Target, a four helix bundle protein from Chloroflexota (possibly one domain of it): MDEQTFKARTRKLAVAIVKQMDKLPNSRAADVIARQVIRSGTSIGANYRAACRAKSTPDMINKMKIVEEESDETAYWLEILVEADIVPQEQVKVIYKETNEILAMTVASIKTLRNRKS

Starting minibinder, 87 residues: SLASEIRVMLRTLKMAVEALKKKDKEKFKMNVSWMKKIGQDDEEVKKAMKEFIKDVKEIGTDDVEGIKKARKKLRKKLLKILKRLQQ

Backbone model:
């Protein structure tokens, strides 16, 4: 996947996460989890942009590991929202699938970068 | 870690089959290609992945029930490896 496409997908995901979290019910648990997923979900694209500015392959790998961590955390919080019955699965299904695709592509990209560097 | 990579592969496998249920063969192929890259460094995971790809070729992507059976077989192998890593 090219750099421009990944930037666009992560930005779109960030916006979708922000909009979806604003629709959660008013409760202490929903508020706490929404803060977590907004932070981690918007950080995915922010850290990918940092990875694009990497000065070396090892630097890029380190930045991409942060993208992986934020993607995995975002997926985790979305799972908690559903498992805790705060939202139905259908309400977050699209952003959850996109988050997991970004995670898979990120891990695959790190594998590719490591093989080039050997 | 290998454990974390297997967890990502398991989630990716679920997404691949869900895409195929919606007749999105391109998304199925993309997800499978990511799994192949993720699992390429561990020989046992790589072997399980090769078997899955062979099964998919023999079954064909038009046979969703057959692909679901192939998924169950791969999932069992990946979970077995994961359990050994988490003792």
């Amino acid at each position: 996947m090219d750099e421009q496409t990944f930037k666009a997908r992560t930005r779109k995901l960030a916006v979708a996460i922000v909009k979806q979290m604003d629709k959660l019910p008013n409760s202490r648990a929903a508020d706490v989890i929404a803060r977590q997923v907004i932070r981690s979900g918007t950080s995915i694209g922010a850290n990918y942009r940092a990875a694009c500015r990497a000065k070396s392959t090892p630097d890029m790998i380190n930045k991409m590991k942060i993208v992986e961590e934020e993607s995995d955390e975002t997926a985790y919080w979305l799972e908690i929202l559903v498992e805790a019955d705060i939202v139905p699965q259908e309400q977050v299904k699209v952003i959850y699938k996109e988050t997991n695709e970004i995670l898979a592509m990120t891990v695959a990209s790190i594998k590719t970068l490591r093989n080039r560097k050997s | 870690s290998l454990a974390s990579e297997i967890r990502v592969m398991l989630r990716t496998l679920k997404m691949a089959v869900e895409a195929l249920k919606k007749k999105d063969k391109e998304k199925f192929k993309m997800n499978v290609s990511w799994m192949k890259k993720i699992g390429q460094d561990d020989e046992e995971v790589k072997k399980a992945m090769k078997e899955f790809i062979k099964d998919v070729k023999e079954i064909g992507t038009d046979d969703v029930e057959g692909i679901k059976k192939a998924r169950k077989k791969l999932r069992k192998k990946l979970l077995k490896i994961l359990k050994r890593l988490q003792q």

The site was a helical face of the target, where a hydrophobic patch of L103, A104, M105, V107 and A108 lay among polar residues such as D72, K97, N100, E101 and K111. The binder covered this patch with V8 and T12 from helix 1 and W34, K37 and I38 from helix 2. Around it, binder R11 formed a salt bridge with target D72, K27 with E101, and both E5 and D41 with K111. Every structure and binding outcome here was computed, and none was measured.

## Variant 1: M15N and Q40E

Binding-wise, the M15N/Q40E variant was predicted to be greatly improved. Binder M15 had rested against target N100 and E101, whereas the shorter, polar N15 hydrogen-bonded to the backbone of K97. In a binder loop, Q40 had only grazed target K111 and N115, and E40 made a hydrogen bond to N115. Binder R11 also settled against target N100, and the backbone of I38 gained a hydrogen bond to K111. Better polar pairing at the edges probably helped, although the two changes could not be credited separately. Both were carried forward.

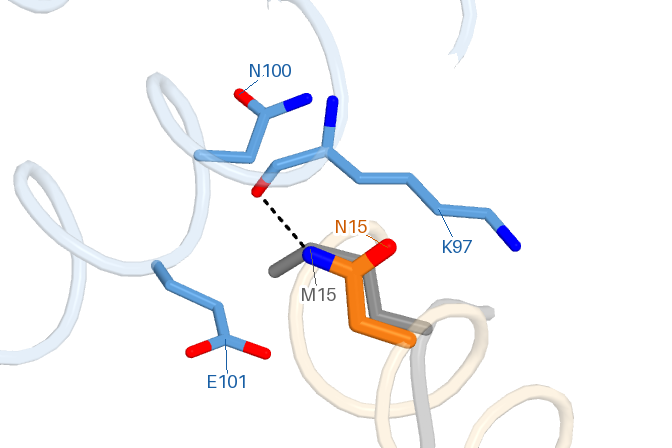
M15N beside target K97, N100 and E101, with the old side chain in gray, the new one in orange and target residues in blue. In every panel, a dashed line is a polar contact in that particular model; a bond that most other predictions lack is treated as absent in the text.

## Variant 2: E5R and K27Y

Against the best design so far, the E5R/K27Y variant lost heavily on predicted affinity. Binder E5 had paired with target K111, and K27 with E101. The changes removed both charge pairs and put a positive residue where one had faced a lysine. The variant could not be placed reliably on the target, so the share of each change remained unknown.

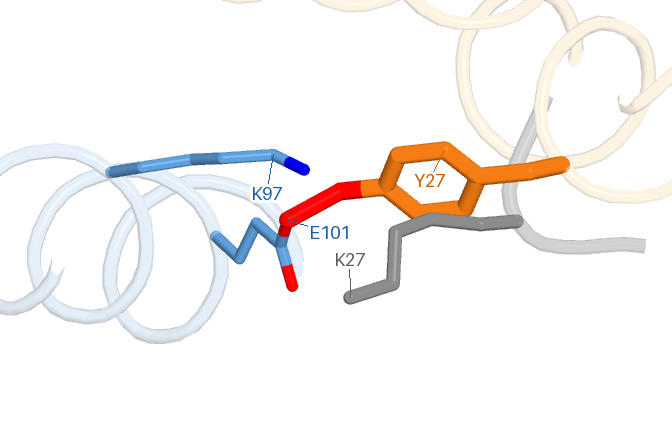
K27Y with target K97 and E101.

## Variant 3: W34N

In the W34N variant, the modelled interaction with the target was essentially preserved. The tryptophan on binder helix 2 had covered target E101, A104, M105 and A108, and the much smaller asparagine still touched all but E101. A large aromatic ring was apparently dispensable here. With no gain, W34 was retained.

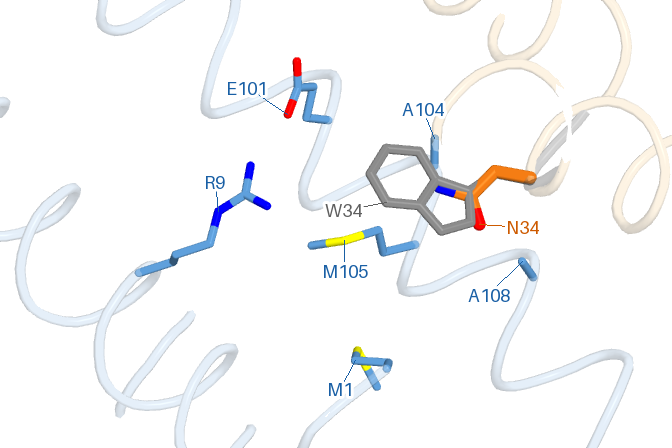
W34N with target E101, A104, M105 and A108.

## Variant 4: K22E and D41E

Bearing the K22E and D41E substitutions, the binder was expected to bind with about the same strength. Binder K22 had sat near the like charge of target K97, and E22 turned this into a salt bridge. E41 kept the bridge that D41 had made with target K111, and binder K37 reached T112. Charge pairs exposed to water often contribute little, which may explain the tie. Neither change was kept.

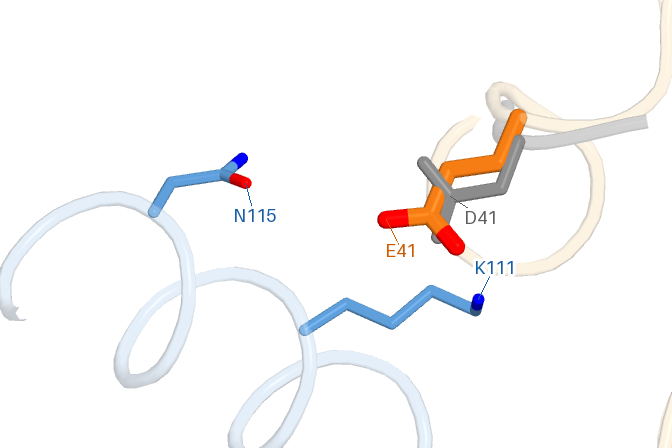
D41E with target K111 and N115.

## Variant 5: N15R

Binding-wise, the N15R variant was predicted to be severely impaired. Arginine lay against target K97, N100 and E101, and exchanged the hydrogen bond to the K97 backbone for one to the N100 backbone. Meanwhile, binder T12 lost its packing with target A104, and K27 its packing with E101. The long side chain may have disturbed the close fit of its neighbours, so touching more of the target brought no benefit.

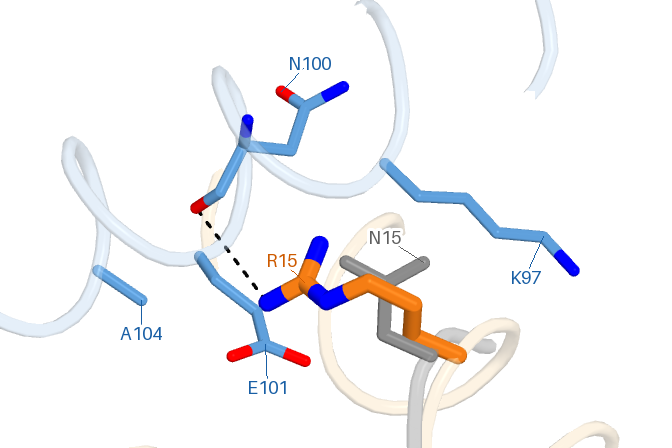
N15R with target K97, N100, E101 and A104.

## Variant 6: R11Q and I38R

Against the best design so far, the R11Q/I38R variant fell far behind on computed affinity. Binder R11 had engaged target D72 and N100, while I38 had sat on A104, V107 and A108. Glutamine could not supply the salt bridge to D72, and arginine brought a charge to a hydrophobic surface. Either could have been costly, but no dependable binding arrangement emerged to distinguish them.

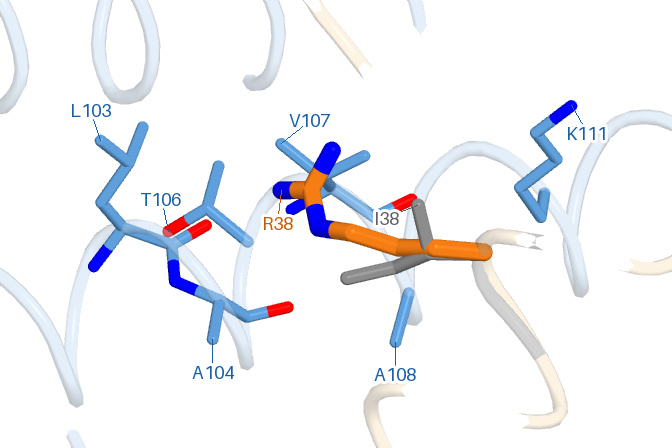
I38R, laid onto the earlier design's pose, with target A104, V107, A108 and K111.

## Variant 7: I38L

In the I38L variant, the predicted interaction was greatly weakened. Leucine kept only target V107, losing A104, A108 and the backbone hydrogen bond to K111, although binder K37 gained contact with T112. Leucine is as large as isoleucine and similarly hydrophobic, but branches one carbon farther from the backbone. The result suggested that this part of the patch was sensitive to shape.

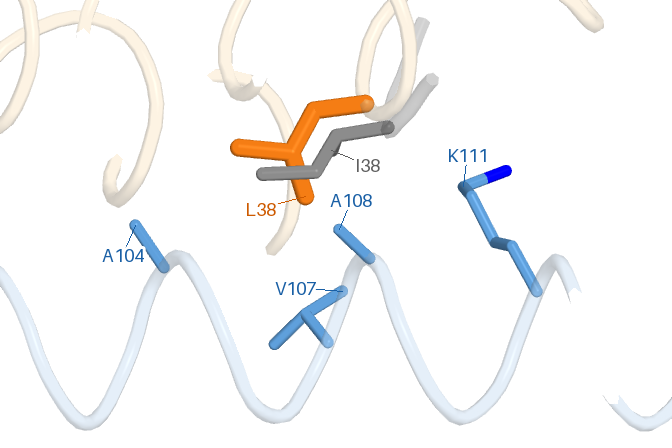
I38L with target A104, V107, A108 and K111.

## Variant 8: R11H and K37M

Bearing the R11H and K37M substitutions, the binder was expected to bind far less strongly. Histidine, shorter and mostly neutral, was a poor stand-in for the arginine that paired with target D72. Methionine replaced a lysine that had lain along target A108 and K111. The position of the binder became uncertain, as in the other variant lacking R11. This pointed to the arginine, although it was never changed alone.

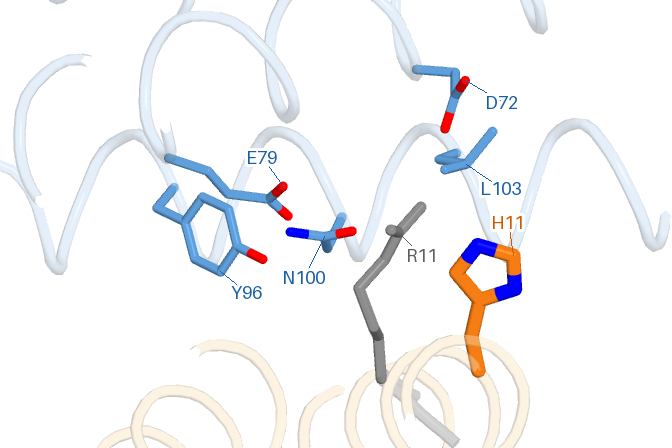
R11H with target D72, E79, Y96, N100 and L103.

## Variant 9: W34Q

Binding-wise, the W34Q variant was modelled as sharply impaired. Glutamine touched only target M105, giving up E101, A104 and A108. Since the similarly polar asparagine had been tolerated, polarity alone was an unlikely cause. The loss of cover over the two alanines offered a better explanation.

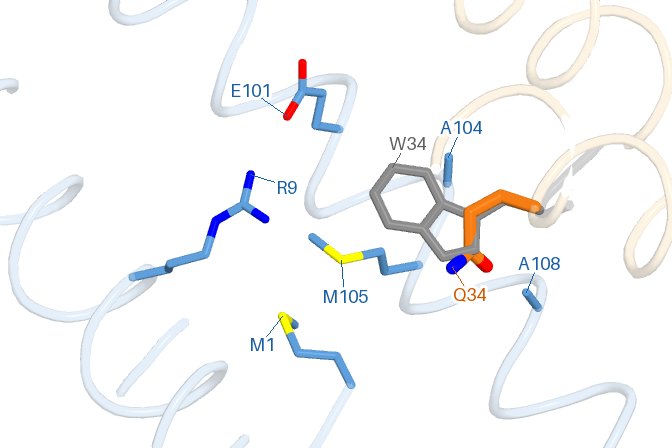
W34Q with target E101, A104, M105 and A108.

## Variant 10: S4F

Against the best design so far, the S4F variant won on predicted affinity. The serine near the start of binder helix 1 had made no lasting contact. Phenylalanine reached target E68, D72 and V107, probably extending the buried surface from the valine onto the carbon portions of the acidic side chains. Binder K27 lost its packing with target E101, but the balance was favorable, and F4 was carried forward with N15 and E40.

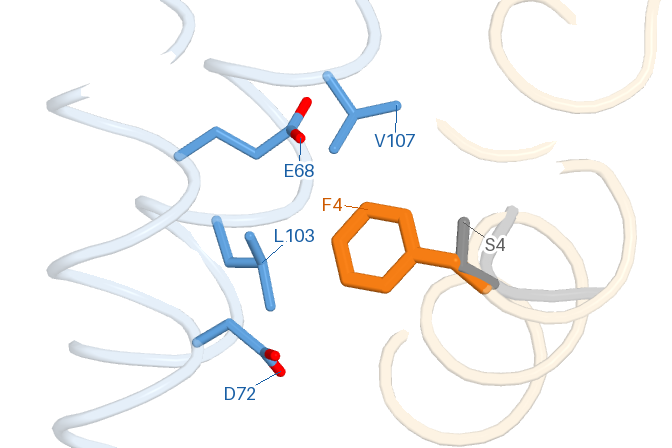
S4F with target E68, D72, L103 and V107.

## Variant 11: W34D

In the W34D variant, the computed interaction was preserved at about the same level. Aspartate left target E101, kept A104 and M105, and touched A108, much as asparagine had. Elsewhere, binder N15 gained packing with target E101, while V8 lost V107. Even a charged residue seemed acceptable when it stayed against the patch, but the change was not adopted.

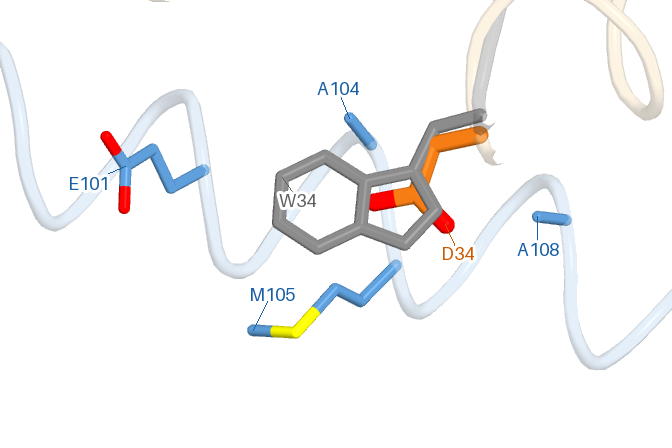
W34D with target E101, A104, M105 and A108.

## Variant 12: E18S and W34D

Bearing the E18S and W34D substitutions, the binder was predicted to bind with roughly unchanged strength. D34 again lay on target A104, M105 and A108. On binder helix 1, E18 had only brushed target K93, and S18 only brushed K97. Because W34D alone had also tied, position 18 appeared to matter little. Neither change was retained.

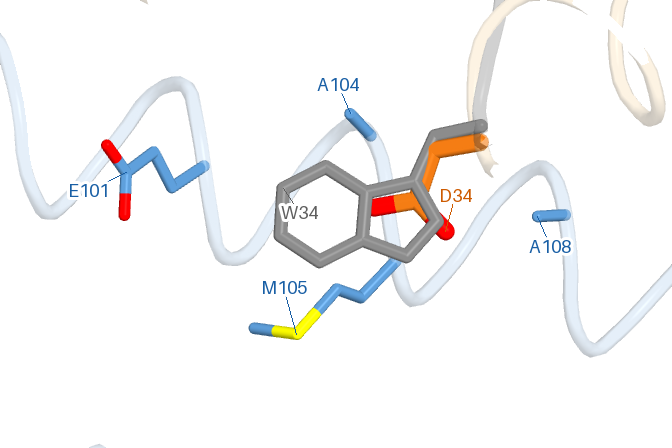
W34D, in the variant also carrying E18S, with target E101, A104, M105 and A108.

## Variant 13: I38M

Binding-wise, the I38M variant was expected to be impaired. Methionine held on to target A104 and V107 but lost A108 and the backbone hydrogen bond to K111. Binder F4 also left target V107, while K27 regained packing with E101. The setback was smaller than with leucine, perhaps because the flexible chain still reached A104. Neither replacement reproduced the fit of isoleucine.

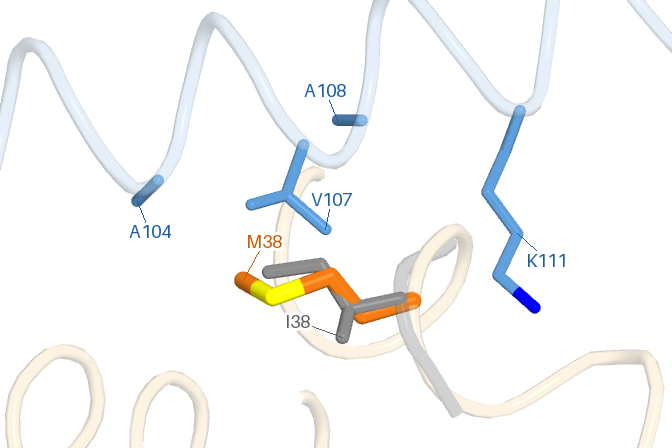
I38M with target A104, V107, A108 and K111.

## Variant 14: F4N and W34Y

Against the best design so far, the F4N/W34Y variant lost on modelled affinity. N4 made no stable contact where phenylalanine had met target E68, D72 and V107. Y34 covered target A104, M105 and A108, like the tolerated replacements at that position, and binder N31 gained a hydrogen bond to E101. Removal of F4 was therefore the likelier cause, though tyrosine was not tested alone.

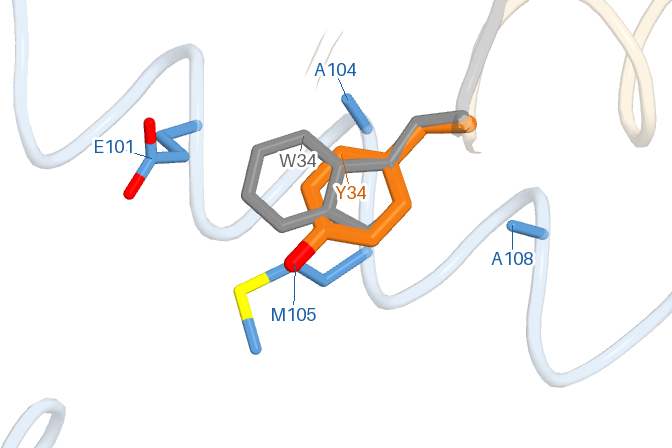
W34Y with target E101, A104, M105 and A108.

## Variant 15: T12L and N31Y

In the T12L/N31Y variant, the predicted interaction was much weakened. L12 lay on target A104, as threonine had. Y31, on binder helix 2, packed against and hydrogen-bonded to target E101, which asparagine had scarcely reached. Binder F4 gained target L103, but V8 lost V107 and I38 lost A108. One or both larger side chains may have shifted the helices, sacrificing central packing for new contacts elsewhere.

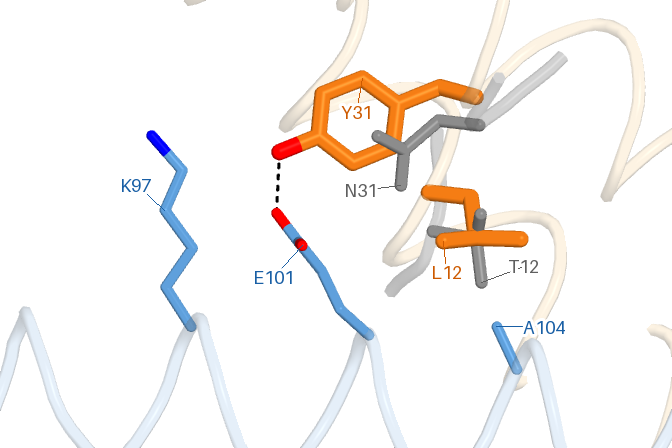
N31Y and T12L with target K97, E101 and A104.

## Variant 16: I67M

Bearing the I67M substitution, the binder was computed to bind about as strongly as before. Position 67 lay on binder helix 4, and neither residue made a lasting contact with the target. Binder K27 and K37 gained packing with target E101 and T112, respectively, without evident benefit. The change was not kept.

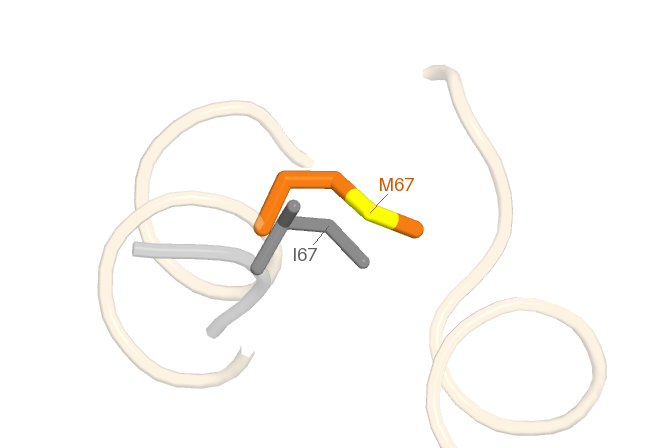
I67M, with no target residue close enough to be drawn.

## The final design

The best design overall was variant 10, carrying S4F, M15N and Q40E: SLAFEIRVMLRTLKNAVEALKKKDKEKFKMNVSWMKKIGEDDEEVKKAMKEFIKDVKEIGTDDVEGIKKARKKLRKKLLKILKRLQQ

It had a confidently modelled interface and was predicted to bind far better than the starting design.

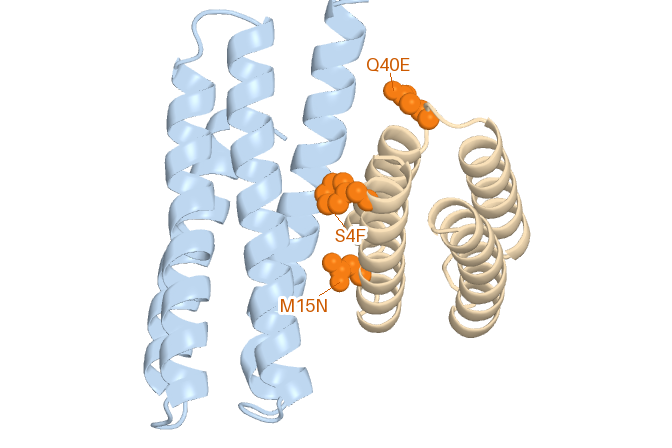
The final complex, with the target in pale blue, the binder in pale orange and the side chains that differ from the start as orange spheres.

## What this target wants from a binder

The predictions favored close packing on target L103, A104, V107 and A108, supplied by binder V8, T12 and especially I38, and extended toward E68 and D72 by an aromatic ring at position 4. Binder position 34 accepted tryptophan, asparagine or aspartate, all of which stayed against target A104 and M105.

Around this centre, they favored a short hydrogen-bonding residue at binder position 15, facing the target K97 backbone, and arginine at 11, which finally bridged target D72 and E79. The best design also paired binder E5 and D41 with target K111, K27 with E101, and E40 with N115, although none of these pairs was tested in isolation.

The predictions argued against replacing binder I38, even with leucine or methionine, and against arginine at 15, glutamine at 34 or added bulk at 12 and 31 together. New contacts at the rim did not compensate when the central fit was loosened.